Substitutions in a nanobody directed at the catalytic subunit of molybdopterin synthase

The target was the molybdopterin synthase catalytic subunit from Bacteroidota, or possibly one domain of it, with the sequence: MIHIDLTDQPIDVAAALRTVEDDGAGAINTFIGAVRNKSTGRPVVRLEYEAYDSMALHQLRKVAEQAVEQWPMLKKVTVIHRKGTLYIGDVAVVVAVSTPHRAESFAACQYIIDTLKQVVTIWKKEFYEDGDVWVAAHP

The starting binder was a nanobody (VHH) of 116 residues: QVQLVESGGGLVQPRGSLRLSCAASGFTVTSAFMSWYRQAPGKEREMVSTISPSEGITNYSDSVKGRFTISRDNAKNTVYLHMNSLKPEDTAVYYCNAEGVRGNPWGQGTQVTVSS

The predicted pose of the binder on its target:
């Protein structure tokens, strides 16, 4: 029912969406976070995501569990976050949810991505053409 | 052809142990969420354990935590369920499942019977 992964491998978005297929689900909703070419007004050339794996995994699972508590009709929930080095256009995070009807799929998907950005301890380091800076994803 | 074949079920006494195997072909076990489910007569199929792709993150239902361990052997493309401290309540058909691959296939199941 809940699928959590923290990986240094590219995220296969099609595979992630398949993990939430269910015969009782009429709706699948997803958020796909990709690396943009700009942050804070400066062109970004690459990102690095770092995490304390056991803490990040616990926090990711907790967010998904809280969503299931709020939307008990959720069939399946998948959250996959990438760590390590990412380039422009790479997928950094996938949230996927399945529900019987569409309204709850939007609400639960939004809740999960908004909450994990607030509570999950994954840091990103942005690399620019002439320097770098750490940007906290959120403590 | 994507296929899952379970084996290792049988009759066991209470507090005994078994190891179930799930041999996969047509895909790599590190590319999917590999799960064990079980179904007792007259009951719904329930999740027992899951292991995530590449990183191998495990999760367990509360009823089996501390007694069962999921693992995989990537060289043999096989997932295991190590079952210890078995109870009569663990009697069921155990199914292997892969999610995130074409068809999200199921195995045919292997019977585990714990004598009462």
């Amino acid at each position: 029912m809940i699928h959590i992964d923290l990986t240094d491998q590219p995220i296969d978005v099609a595979a992630a969406l398949r993990t939430v297929e269910d015969d009782g689900a009429g709706a699948i909703n997803t958020f796909i976070g990709a690396v943009r070419n700009k942050s804070t007004g400066r062109p970004v050339v690459r990102l690095e995501y770092e995490a304390y794996d056991s803490m990040a995994l616990h926090q990711l699972r907790k967010v998904a569990e809280q969503a299931v508590e709020q939307w008990p009709m959720l069939k399946k929930v998948t959250v996959i976050h990438r760590k390590g080095t990412l380039y422009i256009g790479d997928v950094a995070v996938v949230v996927a949810v399945s529900t019987p009807h569409r309204a709850e799929s939007f609400a639960a998907c939004q809740y999960i991505i908004d909450t994990l950005k607030q509570v999950v301890t994954i840091w990103k380091k942005e690399f620019y053409e002439d320097g770098d800076v750490w940007v906290a994803a959120h403590p | 052809q994507v296929q899952l074949v379970e084996s290792g079920g049988g009759l066991v006494q209470p507090r005994g142990s078994l190891r179930l195997s799930c041999a996969a072909s047509g895909f790599t076990v590190t590319s999917a969420f590999m799960s064990w489910y079980r179904q007792a007569p007259g009951k719904e199929r329930e999740m027992v354990s899951t292991i995530s792709p590449s990183e191998g993150i495990t999760n367990y239902s509360d009823s089996v935590k501390g007694r069962f361990t999921i693992s995989r052997d990537n060289a043999k493309n096989t997932v295991y369920l190590h079952m210890n401290s078995l109870k009569p309540e663990d009697t069921a058909v155990y199914y292997c499942n892969a999610e995130g691959v074409r068809g999200n296939p199921w195995g045919q199941g292997t019977q585990v019977t714990v004598s009462s």

The site comprised target strand residues M1, H3 to T7 and I80, helical residues A15, R18, T19, L57, H58 and R61, and E21 in a loop. Both chains were numbered sequentially, without an antibody numbering scheme. All structures and all outcomes for binding were computational predictions, not measurements. Substitutions were made only in the binder, and each design was compared with its parent sequence, the best obtained up to that point.

Design 1. V101→E + R102→L altered two CDR3 residues that only grazed target R18. The design ranked far lower, and no reliable complex was modelled. Such slight contacts did not explain the loss, although adding an acid while removing a base may have been unfavorable near target E21.

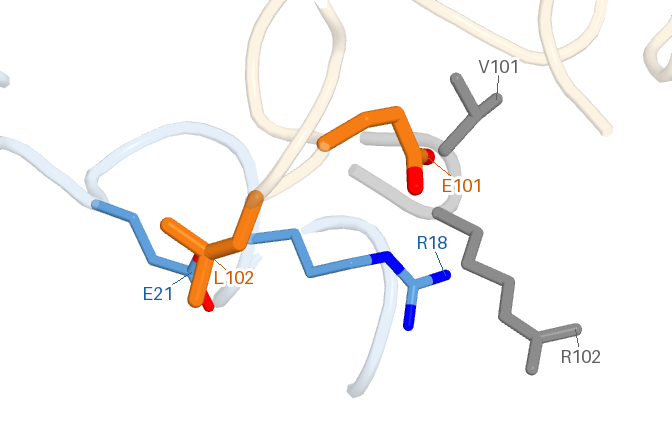
V101→E + R102→L overlaid on the parent pose near target R18 and E21, with old side chains in gray, new ones in orange and target residues in blue. In every panel, a dashed line is a polar contact in that particular model; a bond that most other predictions lack is treated as absent in the text.

Design 2. In S52→T + E99→W, the CDR2 serine had packed against and hydrogen-bonded to target D5. The CDR3 glutamate had formed a hydrogen bond with target H3, a salt bridge with K76 and a contact with T19. The calculation strongly disfavored the pair and left the binding mode uncertain. Either a branched residue beside D5 or a bulky indole beside H3 could have crowded the interface.

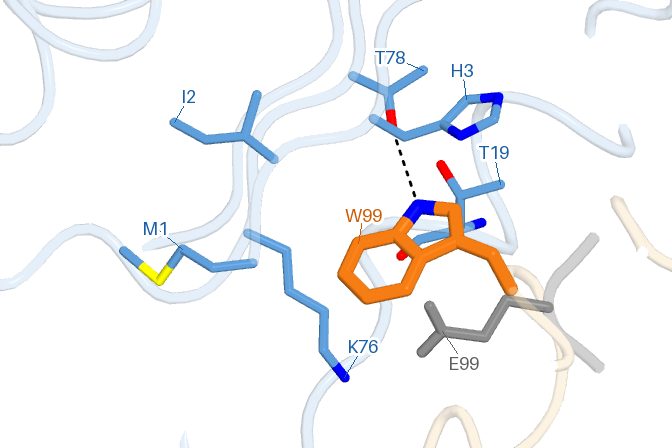
E99→W with target H3, T19 and K76.

Design 3. S54→G + I57→D + G100→R replaced a hydrogen-bonding partner of target T7, a hydrophobic contact with target L57, and a glycine whose backbone bonded to target R18. The combination was predicted to be severely damaging, with no dependable pose. Each change carried a plausible cost: a lost hydroxyl, a charge against a leucine, and a long cationic side chain beside an arginine.

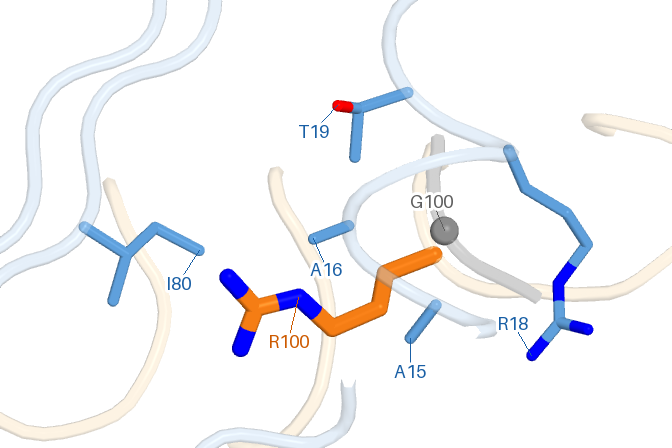
G100→R overlaid on the parent pose, with target A15, R18 and T19.

Design 4. F33→I + S52→L + V101→I involved all three CDRs. The phenylalanine had rested on target H3, I4 and T19, the serine had bonded to D5, and the valine had lightly touched R18. This design underperformed greatly in silico and could not be placed with confidence. Loss of the flat ring or of the hydroxyl serving D5 seemed likelier causes than the conservative change at 101.

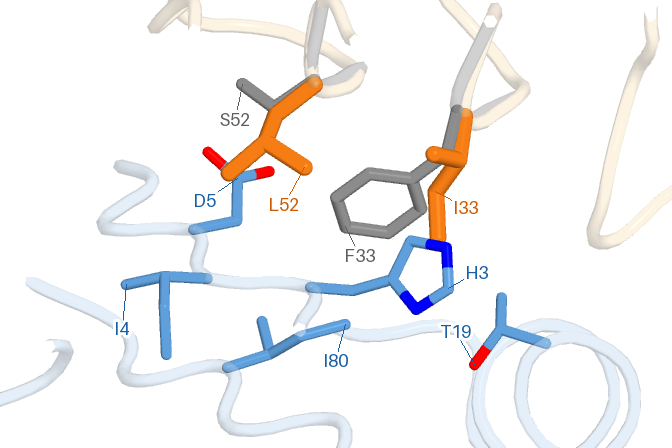
F33→I + S52→L overlaid on the parent pose, with target H3, I4, D5 and T19.

Design 5. G100→L added a side chain where the CDR3 backbone hydrogen-bonded to target R18. On its own, it was expected to hurt binding badly, and no convincing complex emerged. The loop may have lain too close to the target helix to admit a leucine, or required a backbone conformation accessible mainly to glycine.

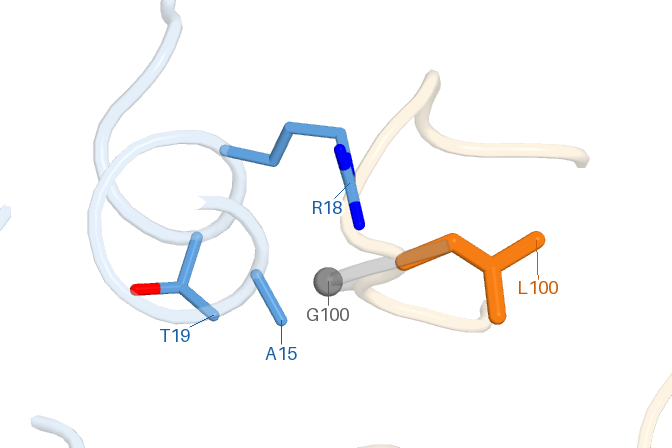
G100→L overlaid on the parent pose, with target A15, R18 and T19.

Design 6. E55→P + I57→L changed two CDR2 residues. The glutamate had contacted target T7 while lying near the like charges of target D8 and D53, and the isoleucine had leaned on target L57. The design ranked far below the parent sequence, without a trustworthy pose. Proline restricts the backbone and lacks an amide hydrogen, so it may have distorted the loop, although an effect of the leucine could not be excluded.

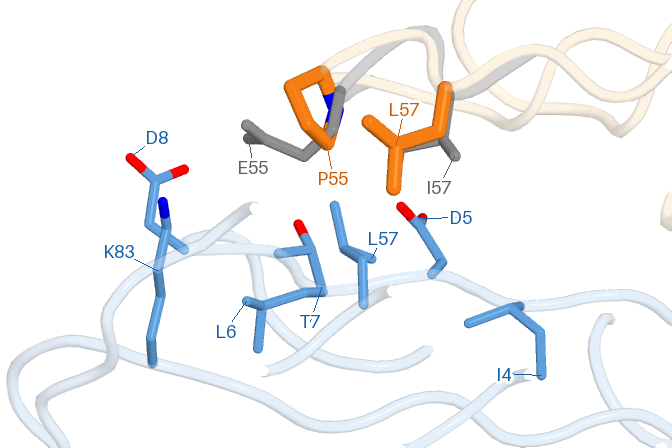
E55→P + I57→L overlaid on the parent pose, with target D5, T7, D8 and L57.

Design 7. N59→W + N104→Y exchanged two asparagines for aromatic residues. The first had lain against target R61, and the second had hydrogen-bonded to the backbone of target R18. The pair was heavily disfavored by the calculation, which found no secure placement. Large rings probably fitted poorly at one or both of these polar contacts.

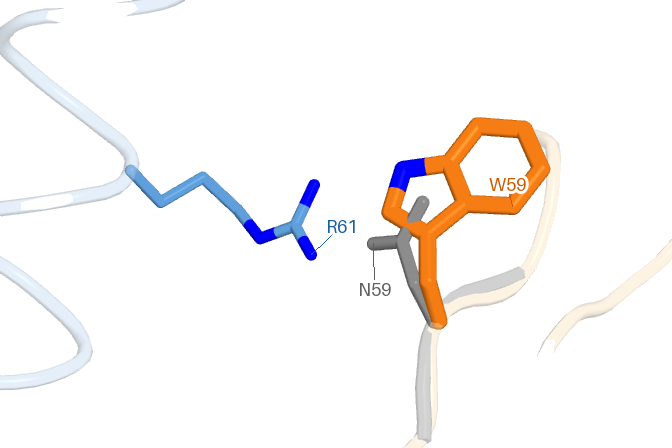
N59→W overlaid on the parent pose, with target R61.

Design 8. G100→T placed a small polar side chain at the backbone contact with target R18. The prediction was again one of severe damage, with the complex unresolved. Since threonine fared like leucine, the difficulty appeared to extend beyond hydrophobicity or large size.

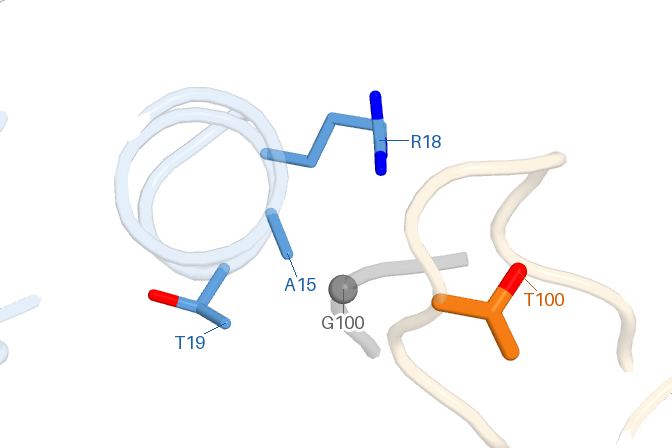
G100→T overlaid on the parent pose, with target A15, R18 and T19.

Design 9. I57→T + R102→S introduced hydroxyl residues at the contact with target L57 and the marginal contact with target R18. The substitutions were predicted to be tolerated, ranking about level with the parent sequence, which was retained. Both contacts persisted, and binder F33 additionally reached target D5. Threonine evidently preserved enough of the branched shape of isoleucine, and the arginine at 102 appeared dispensable.

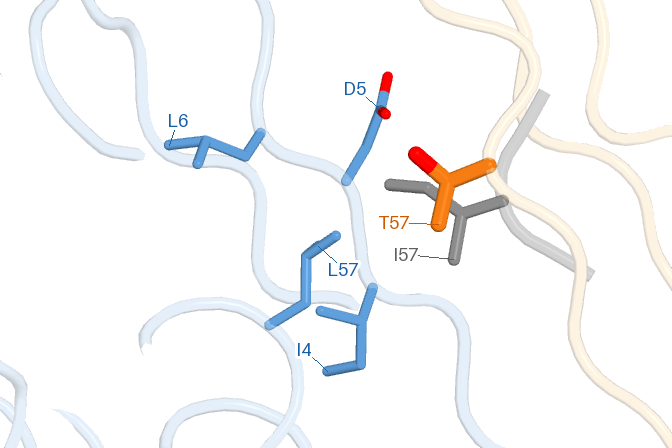
I57→T with target I4, D5, L6 and L57.

Design 10. F33→N replaced the CDR1 ring that covered target H3, I4 and T19. The design ranked much lower and yielded no credible pose. This single change suggested that the ring was a central packing element, bridging strand and helix in a way that a short amide could not.

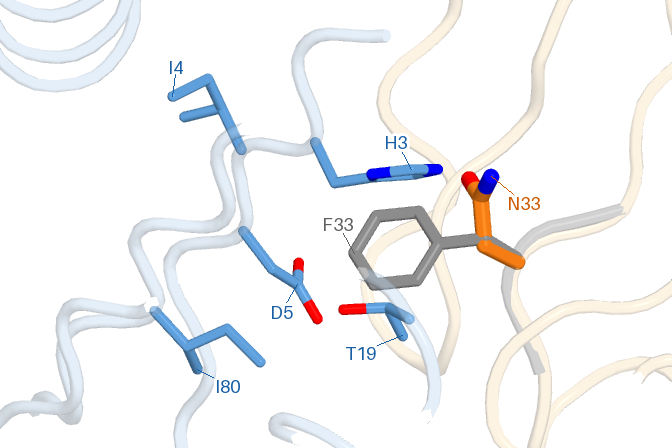
F33→N overlaid on the parent pose, with target H3, I4 and T19.

Design 11. E55→S shortened and neutralized the residue that touched target T7 near the acidic D8 and D53. It outperformed the parent sequence by a wide margin in silico and was carried forward. S55 hydrogen-bonded to target D5 through both backbone and side chain, and packed against target L57. Binder F33 and P53 also came into contact with D5, and S54 gained a backbone hydrogen bond to it. Relief of charge repulsion, together with a small hydrogen-bond donor, probably allowed CDR2 to close around the aspartate.

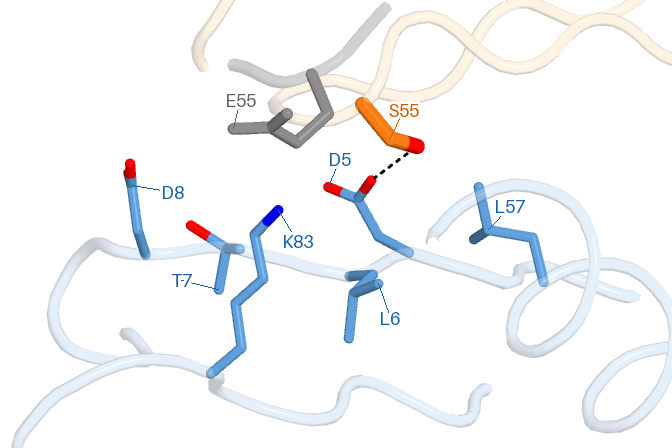
E55→S with target D5, T7, D8 and L57.

Design 12. F33→Y + S35→Q enlarged two CDR1 residues, the ring now lying on target H3, I4, D5 and T19 and a serine that just reached target M1. The calculation disfavored the design by a large margin. Q35 formed a hydrogen bond to H3, but Y33 retained only H3 and T19. Binder T50 lost its contact with M1, P53 its contact with D5, and S54 its backbone bond to D5. The added bulk apparently displaced the binder from the strand, at a cost that the new bond did not repay.

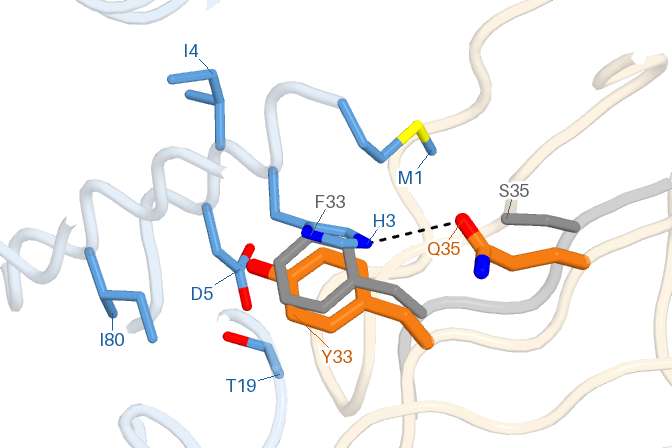
F33→Y + S35→Q with target M1, H3, I4, D5 and T19.

Design 13. F33→I + P53→R + S55→N altered three residues that all contacted target D5, the first two by packing and the third by hydrogen bonds. Together they were expected to hurt greatly, and the models gave no dependable arrangement. Although arginine can pair with aspartate, any such benefit was presumably outweighed by loss of the ring or disruption of the compact loop.

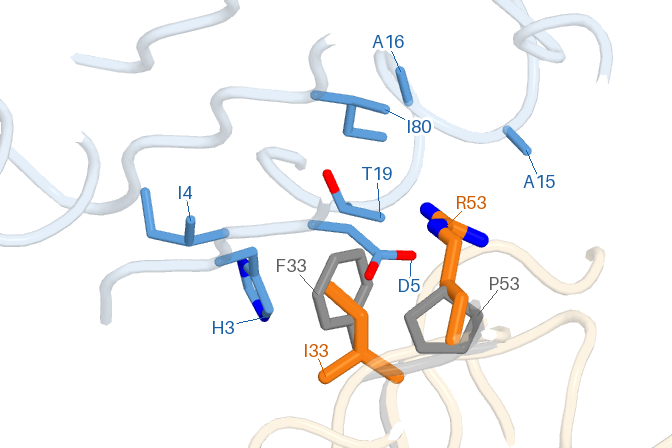
F33→I + P53→R overlaid on the parent pose, with target H3, I4, D5 and T19.

Design 14. F33→M + S52→V + E99→Y removed the ring spanning target strand and helix, a hydroxyl bonded to target D5, and the glutamate engaging target H3, T19 and K76. The design underperformed markedly in silico, and its pose remained undetermined. The cause could not be assigned, but the result agreed with earlier designs that altered F33 or enlarged positions 52 and 99.

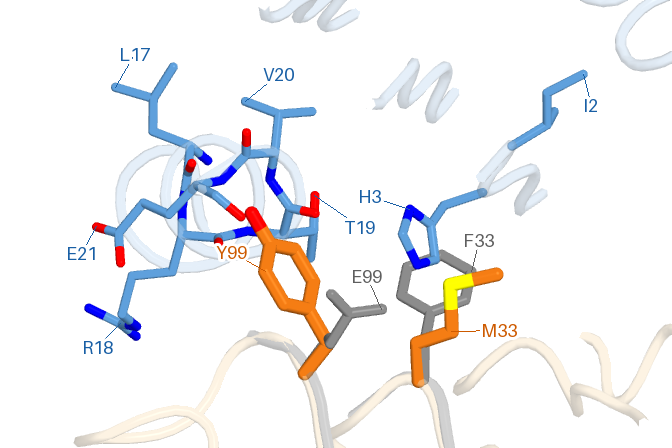
F33→M + E99→Y overlaid on the parent pose, with target H3, R18 and T19.

Design 15. I57→F + T58→I changed the residue resting on target L57 and a neighbor with no persistent target contact. The pair was predicted to be advantageous and became the parent sequence. F57 spread across target I4, L57, H58 and R61, and binder N59 gained a hydrogen bond to R61, while I58 still made no steady contact. The ring probably covered this partly hydrophobic patch more fully, although an indirect contribution from I58 remained possible.

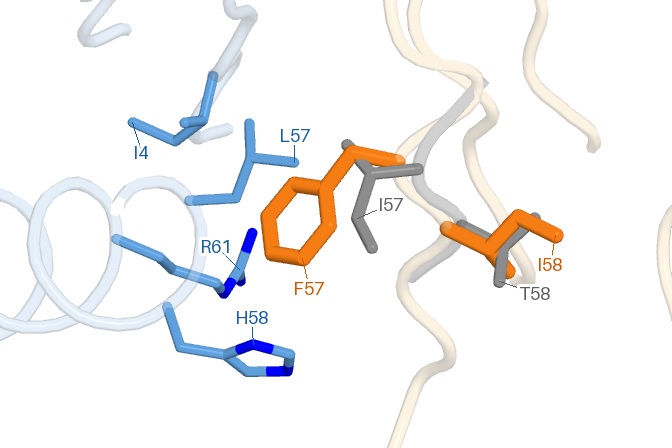
I57→F + T58→I with target I4, L57, H58 and R61.

Design 16. A32→G + F57→Y + E99→S combined changes at a CDR1 alanine without stable target contact, the ring on target I4, L57, H58 and R61, and the glutamate bonded to target H3 and K76. The design ranked higher, and all three substitutions were carried forward. Y57 kept its contacts except that with H58, G32 made no steady contact, and S99 only brushed H3, R18 and T19. The contacts did not account for the gain, but the salt bridge to K76 was evidently not essential in the model.

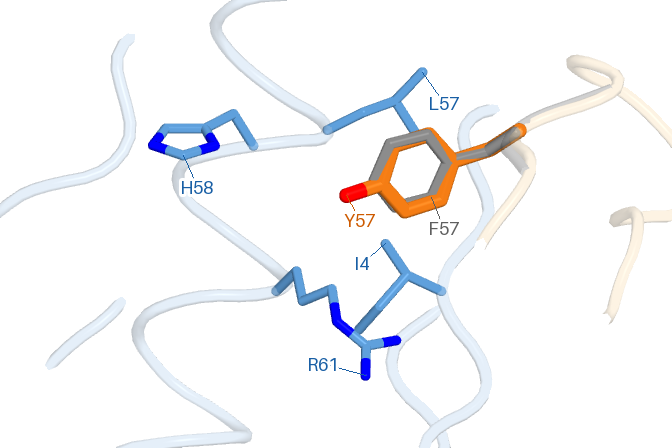
F57→Y with target I4, L57, H58 and R61.

Design 17. G100→D set a carboxylate at the position whose backbone bonded to target R18. The substitution was predicted to be highly damaging and produced no reliable complex. Even a charge complementary to the arginine did not compensate, which again implied a need for the small size or conformational freedom of glycine.

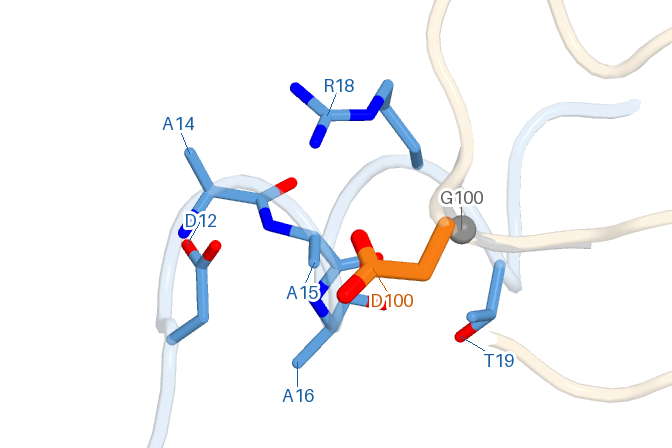
G100→D overlaid on the parent pose, with target A15, R18 and T19.

Design 18. F33→H + S55→G + G100→Y replaced the ring on target H3, I4, D5 and T19, the serine bonded to D5, and the glycine bonded to R18. It ranked far lower, with no well-defined binding mode. The tyrosine alone might have sufficed, given the other results at 100, so little could be inferred about the other two substitutions.

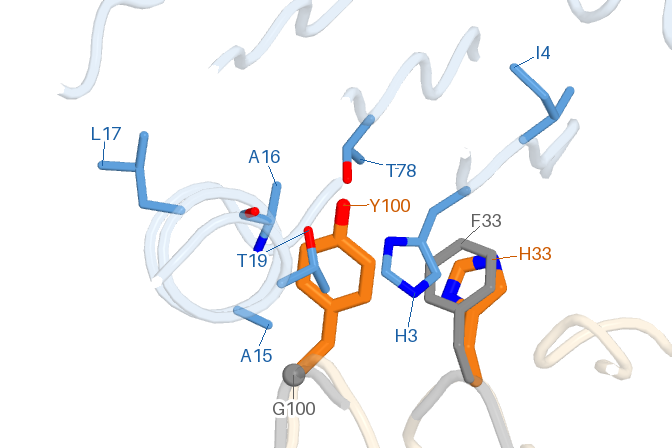
F33→H + G100→Y overlaid on the parent pose, with target H3, I4, A15 and T19.

The best sequence overall was design 16, which carried A32→G + E55→S + I57→Y + T58→I + E99→S relative to the start. It ranked far higher than the starting nanobody and had a confidently predicted interface. Its sequence was: QVQLVESGGGLVQPRGSLRLSCAASGFTVTSGFMSWYRQAPGKEREMVSTISPSSGYINYSDSVKGRFTISRDNAKNTVYLHMNSLKPEDTAVYYCNASGVRGNPWGQGTQVTVSS

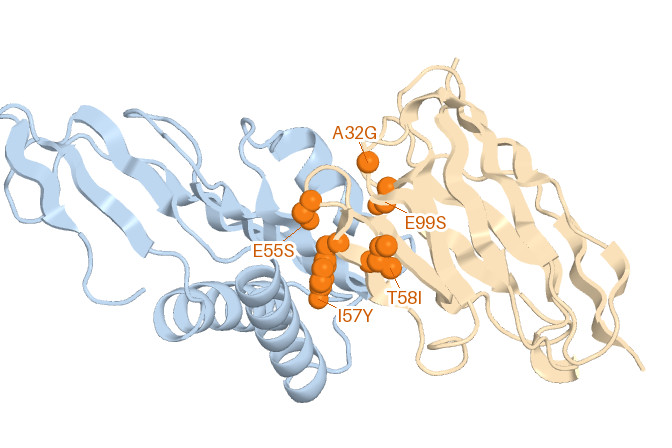
The final complex, with the target in pale blue, the binder in pale orange and the side chains that differ from the start as orange spheres.

The predictions favored a binder that surrounded target D5 with small, uncharged hydrogen-bond donors. In CDR2, S52, S54 and S55 filled this role, supported by packing from P53, and S54 also bonded to target T7. Serine in place of glutamate at 55 gave the only large gain. Beside this polar cluster, the calculations preferred phenylalanine at 33, lying across target H3, I4, D5 and T19, and an aromatic residue at 57, covering target I4, L57 and R61. Binder N59 added a hydrogen bond to R61, while M47 and T50 packed against target M1. In CDR3, the favored arrangement held target R18 through the backbone of G100 and the side chain of N104, with serine acceptable at 99 and 102.

The features to avoid, according to the predictions, were a side chain at 100, replacement of F33, and negative charge at 55 near the acidic residues of the target. Larger residues at 35, 52, 53, 59, 99 and 104 also appeared only in disfavored designs, but always alongside other substitutions, so the case against each was less certain.